Mutating an antibody Fv against a bacterial CSD domain-containing protein

The target is a bacterial CSD domain-containing protein: MARGRVKRFDEKKGYGFIEWEGGGPDVFVHYSDIVGEGYRSLSPGDEVEFDLAEGEKGPKALNVRKINSEE

The starting Fv, numbered sequentially along each chain, is: VH: QVQLQESGPGLVKPSQTLSLTCSFSGFSLNTPTLAVGWIRQPSGKGLEWLAYITHKDITGYNPSLKSRLTISKDTSKNQVSLKITSVTAADTAVYFCAREDEFVLDYWGQGTLVTVSS VL: DIQMTQSTSSLSASVGDRVTITCRASQRIYGFLAWYQQKPGKAVKLLIYYASRLESGVPSRFSGSGSGTDYTLTISSLQQEDFATYFCQQSLTEPLTFGQGTKLEIK

Here is the predicted structure of the unmutated complex.
Amino acid sequence: MARGRVKRFDEKKGYGFIEWEGGGPDVFVHYSDIVGEGYRSLSPGDEVEFDLAEGEKGPKALNVRKINSEE
Amino acid sequence: QVQLQESGPGLVKPSQTLSLTCSFSGFSLNTPTLAVGWIRQPSGKGLEWLAYITHKDITGYNPSLKSRLTISKDTSKNQVSLKITSVTAADTAVYFCAREDEFVLDYWGQGTLVTVSS
Amino acid sequence: DIQMTQSTSSLSASVGDRVTITCRASQRIYGFLAWYQQKPGKAVKLLIYYASRLESGVPSRFSGSGSGTDYTLTISSLQQEDFATYFCQQSLTEPLTFGQGTKLEIK
């Protein structure tokens, strides 16, 4: 389980990048890997947790969840 | 092997519509992170991005030319087309198509020269 | 729009030299930068993506670096086949924009 902050998300294309707290390269995220129903998107600055995986052009994020301040 | 090839008319008269076709192989435009786009280069000048289209028909257009540009695809033929209306001499350039994957233009065609001349 | 500036339009060097080409963005682009090689009559070739990642099949003498607004392409030991024009390109926002190019000439 990794943590990061959304660096960029292109809502038209449905993908972007997360700045990983672990200090590694930025992590790719596709909207289909964001947990939830309907069209799922992220905003720059959102804090997230995710499973780190290896993609074709570098690391990618799976099971991405926004971290809420209140549960 | 990913390959892209442009085809176009070579010569177009001012005020006409320029039509270009990109034929590609080694991939299909059926992956959510892929797009095919167009870039042009006037003689001795820099590169200018024009447009892209994705698998789901999401498009982007350079706002400086947006009213004159139309991008479309024919998935069954692995082709992407660009139309530029009301051309002038300023549209004379080498036109490239390229594949975009995860924001990266990783494969380009060789380009096709289009001259706008009366 | 994000403007990309390559302040050097042409550069002459000899085989074996270490060459650097610079590119400056008008705002921070967070490493969303690519470098391309263009030779006349040939397809443009991607060299470096995401500022520092080497494209598969590109010789290891090519490297990219930089952050914020300032980015560089380095050729550690120039070869005869490296004479070409080199462009940087930002991919952070639409419209995608390119530097004006740096023509590298071999002495």

All structures and outcomes here come from computation, not from experiment.

Round 1 pairs VH I58→W with VH F103→W. VH I58 rests against target K12, while VH F103, in CDR-H3, nestles among target R8, D10, K13, Y15, G16 and F17. The variant is predicted to bind less strongly than the running best, here the starting Fv. It cannot be placed reliably on the target. Tryptophan may be too bulky at either site.

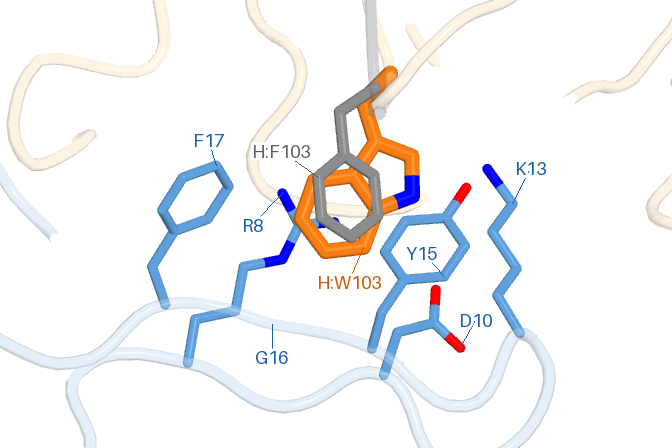
VH F103→W overlaid on the earlier pose, with the old side chain gray, the new one orange, and target R8, D10, K13, Y15, G16 and F17 blue. The close-ups each come from a single predicted structure, whose polar contacts are dashed; a bond that most other predictions lack is treated as absent in the text.

Round 2 makes VL L92→G in CDR-L3, where leucine touches target R8 and hydrogen-bonds to it through the backbone. Introducing glycine is expected to raise binding, and it is kept. The backbone bond survives without the packing, so the side chain appears dispensable. Added flexibility may help, but the contacts do not explain the gain.

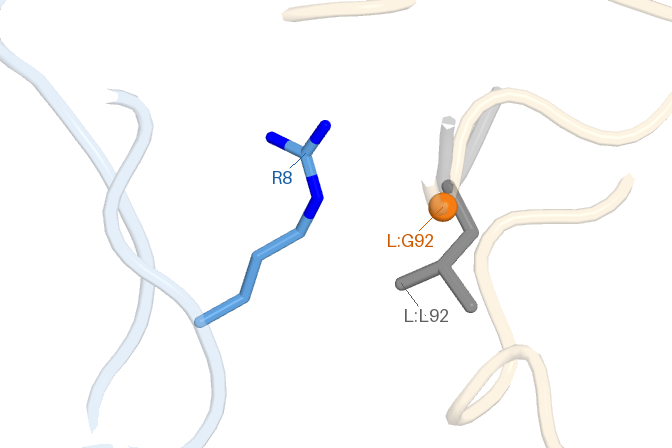
VL L92→G beside target R8.

Round 3 tries VH A35→Q in CDR-H1, where alanine makes no lasting target contact. In the model, the mutation seems to favor complex formation, and it carries forward. Glutamine reaches target K13 and Y15 and hydrogen-bonds to the latter, as the VH F103 backbone now does too. A longer polar side chain probably bridges a gap that alanine leaves open.

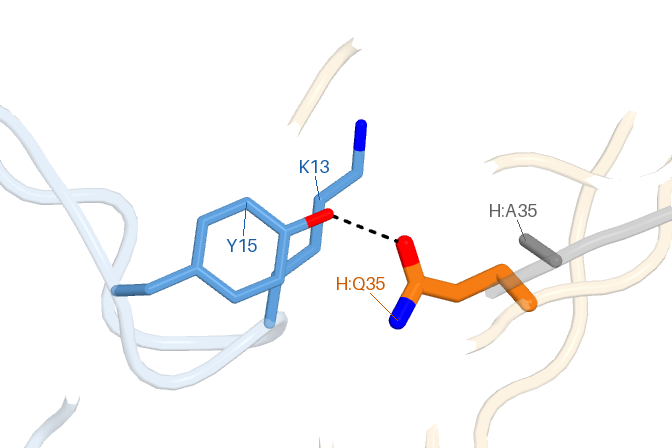
VH A35→Q with target K13 and Y15.

Round 4 combines VH G60→M and VH F103→M. The CDR-H2 glycine grazes target K12, and the phenylalanine fills the patch around target Y15. The binder's predicted hold loosens. VH M60 leans on target K12, but VH M103 retains only target Y15 and F17. Losing the ring's broad contact is a plausible cause, though the mutations are not separated.

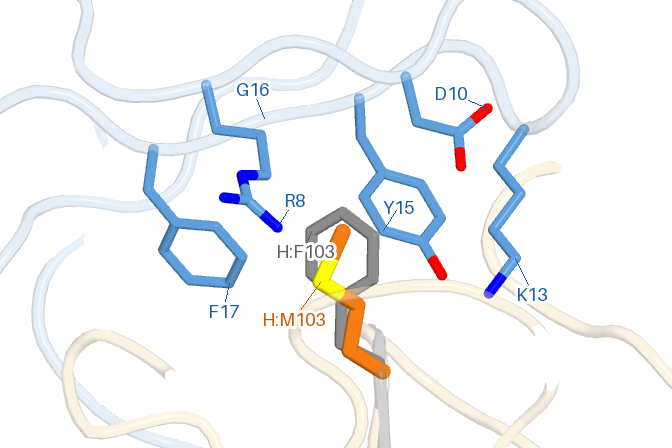
VH F103→M with target R8, D10, K13, Y15, G16 and F17.

Round 5 introduces VH E102→L and VL Y30→E. The CDR-H3 glutamate lies against target F28, and the CDR-L1 tyrosine against target K7, with a backbone hydrogen bond. This binder is predicted to underperform the running best by far. No dependable pose emerges, leaving the cause unclear.

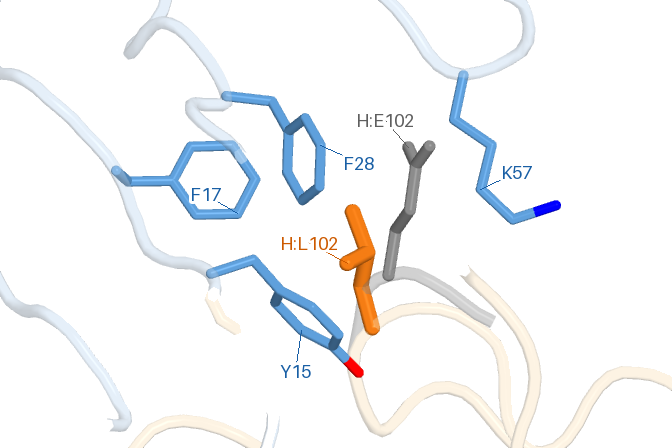
VH E102→L overlaid on the earlier pose, with target Y15, F17, F28 and K57.

Round 6 tests VH T31→S with VL Y30→S. The CDR-H1 threonine has no stable target partner, while the tyrosine lies along target K7. Computed binding is weaker than for the running best. VH S31 remains unengaged, and VL S30 keeps the backbone bond but loses the packing. This suggests that a ring against the lysine's hydrocarbon stem is useful, although either mutation could contribute.

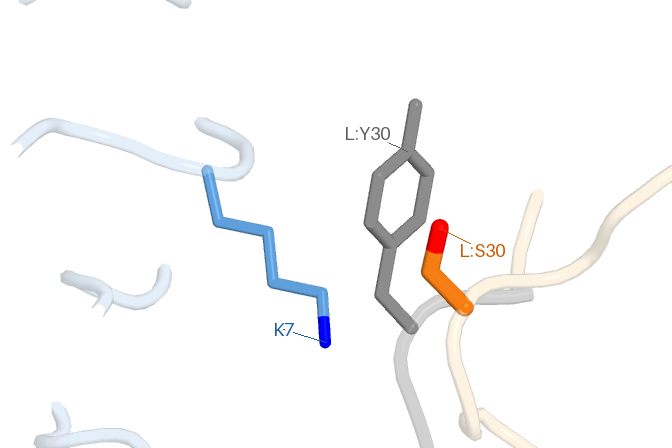
VL Y30→S beside target K7.

Round 7 makes VH T33→F and VL E94→Y. The CDR-H1 threonine touches target H30, and the CDR-L3 glutamate forms a salt bridge with target K12 near target D10. Introducing the pair is expected to lower binding sharply. The pose is uncertain, so crowding and lost charge are only possible explanations.

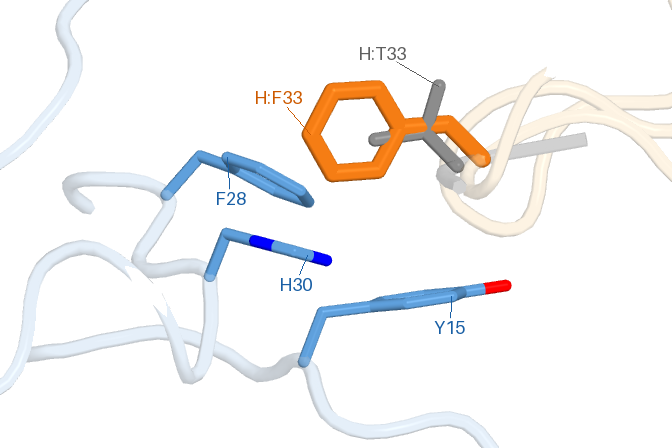
VH T33→F with target Y15, F28 and H30.

Round 8 tries VL Y50→E in CDR-L2, where tyrosine sits against target F17 and K57. Relative to the running best, this seems to disfavor the modelled complex. Glutamate gives up both contacts and lands near target D26, probably trading aromatic packing for charge repulsion.

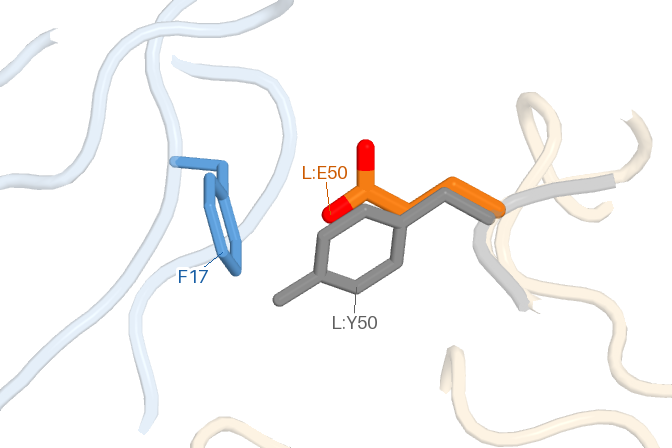
VL Y50→E near target F17, with the old binder overlaid on the new pose.

Round 9 makes VL E94→M alone, replacing the glutamate that pairs with target K12 close to target D10. The predicted hold loosens greatly. Methionine only brushes target R8, D10 and K13, and the salt bridge from VH D101 to target K57 also disappears. Attraction to the nearby lysines apparently outweighs any repulsion from target D10.

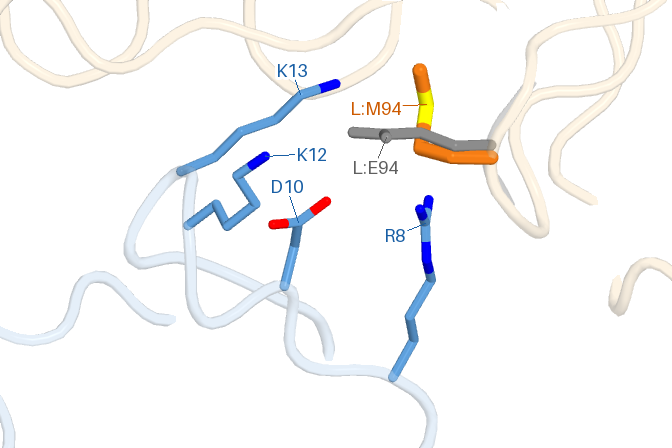
VL E94→M with target R8, D10, K12 and K13.

Round 10 pairs VH H55→F with VH G60→D in CDR-H2. The histidine has no consistent target contact, and the glycine scarcely reaches target K12. This binder is predicted to outbind the running best, and both mutations stay. VH F55 meets target Y31, and VH D60 forms a salt bridge with target K12, which VL E94 lets go. Aromatic packing, the new charge pair or both may account for the gain.

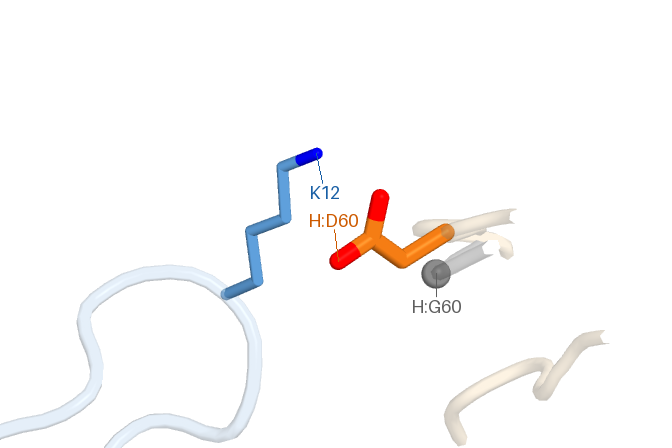
VH G60→D beside target K12.

Round 11 combines VH T33→M and VL R53→Q. The threonine now touches target F28 and H30, while the CDR-L2 arginine hydrogen-bonds to the backbone of target K57. The variant is computed to bind far less strongly than the running best. Methionine keeps only target F28, and glutamine, perhaps too short, loses the hydrogen bond. Either loss could matter.

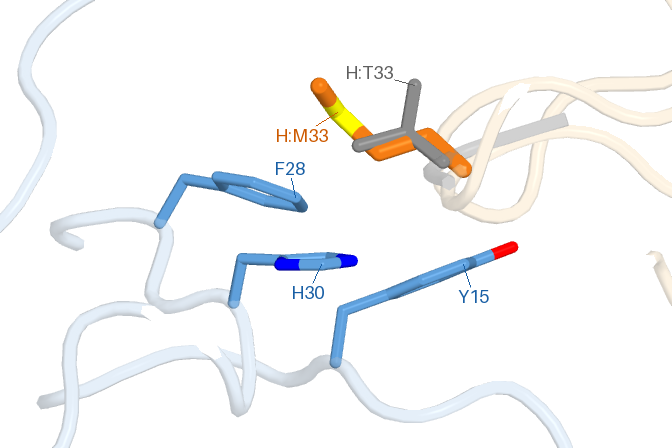
VH T33→M with target Y15, F28 and H30.

Round 12 tests VH D106→E with VL L96→Y. The CDR-H3 aspartate forms a salt bridge with target K57, and the CDR-L3 leucine makes no regular target contact. Introducing both should raise binding, by prediction, and they join the running best. VH E106 keeps the bridge and adds packing against the same lysine, while VL Y96 hydrogen-bonds to target K13. Longer reach may help at either site, even though VH F55 parts from target Y31.

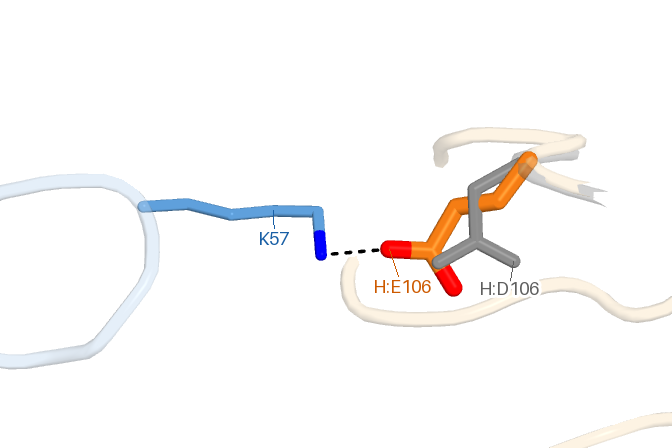
VH D106→E beside target K57.

Round 13 makes VH P32→S and VH E100→D. The CDR-H1 proline skims target K13 and H30, and the CDR-H3 glutamate forms a salt bridge with target K13. In the model, the pair seems to disfavor complex formation strongly. Serine gains a hydrogen bond to target H30, but aspartate loses the bridge, and VH Q35 disengages from target K13 and Y15. The shorter acid may fall out of reach, or the proline may be needed to shape its loop.

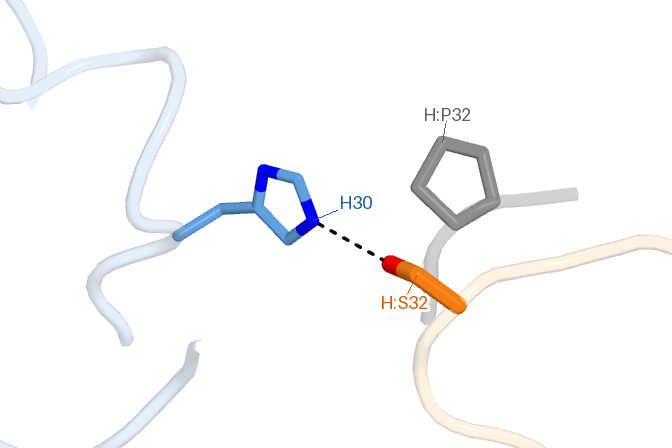
VH P32→S beside target H30.

Round 14 tries VH F103→L alone, changing the residue surrounded by target R8, D10, K13, Y15, G16 and F17. The modelled hold loosens markedly. Leucine keeps target R8, Y15 and F17 and the backbone bond, but misses target D10, K13 and G16. Hydrophobicity alone seems insufficient where a flat ring fits, consistent with the methionine variant.

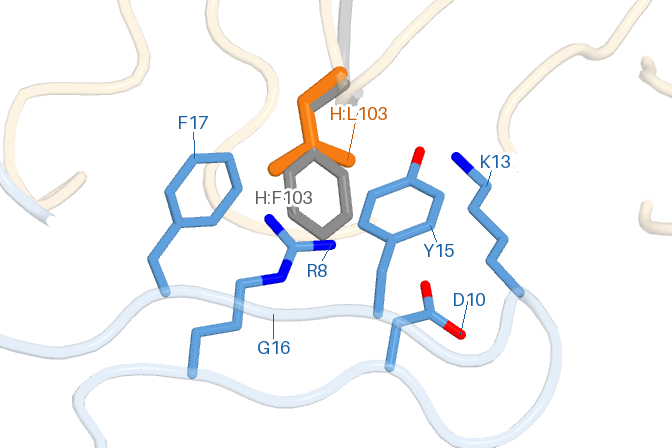
VH F103→L with target R8, D10, K13, Y15, G16 and F17.

Round 15 makes VH T54→Q in CDR-H2, where threonine has only glancing contact with target K12. This binder is predicted to fall far short of the running best. Glutamine merely grazes target K12 and K13, while target Y15 loses its packing with VH Q35 and its backbone bonds with VH E102 and F103. The damage is probably indirect, with the longer side chain unsettling neighboring loops.

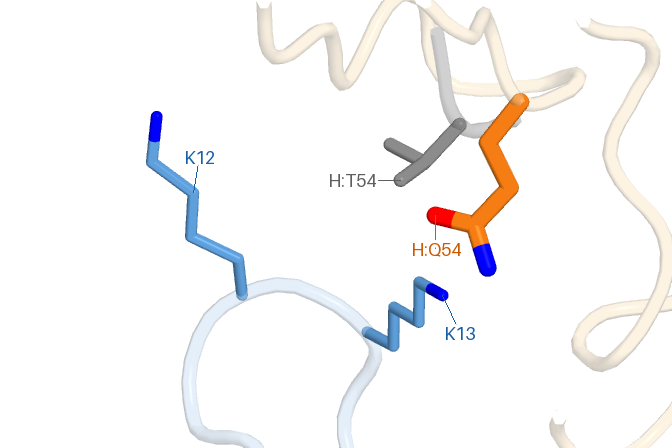
VH T54→Q with target K12 and K13.

The best design overall comes from round 12 and carries VH A35→Q, H55→F, G60→D and D106→E with VL L92→G and L96→Y. It is predicted to bind far better than the starting Fv, with a confidently modelled interface.

Its sequence is: VH: QVQLQESGPGLVKPSQTLSLTCSFSGFSLNTPTLQVGWIRQPSGKGLEWLAYITFKDITDYNPSLKSRLTISKDTSKNQVSLKITSVTAADTAVYFCAREDEFVLEYWGQGTLVTVSS VL: DIQMTQSTSSLSASVGDRVTITCRASQRIYGFLAWYQQKPGKAVKLLIYYASRLESGVPSRFSGSGSGTDYTLTISSLQQEDFATYFCQQSGTEPYTFGQGTKLEIK

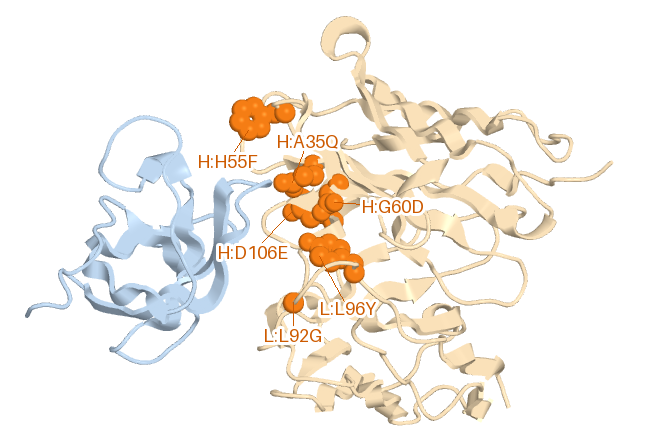
The whole final complex, with the target pale blue, the binder pale orange and side chains that differ from the start as orange spheres.

The predictions favor a binder centered on phenylalanine at VH 103, against target Y15, F17 and their neighbors, with glutamine at VH 35 hydrogen-bonding to target Y15. Around this core they favor acids that reach the target's lysines: VH D60 for K12, VH E100 and VL E94 for K13 in the final pose, and VH D101 and E106 for K57. Aromatics at VL 30, 32 and 50 cover target K7, R8, F17 and K57, VL R53 and Y96 supply hydrogen bonds, and glycine suits VL 92.

They disfavor an aliphatic residue at VH 103, removing the charge at VL 94, an acid at VL 50 near target D26, and glutamine at VH 54. Tryptophan at VH 103, larger residues at VH 33 and a shorter acid at VH 100 also look unpromising, though each appears only alongside another mutation.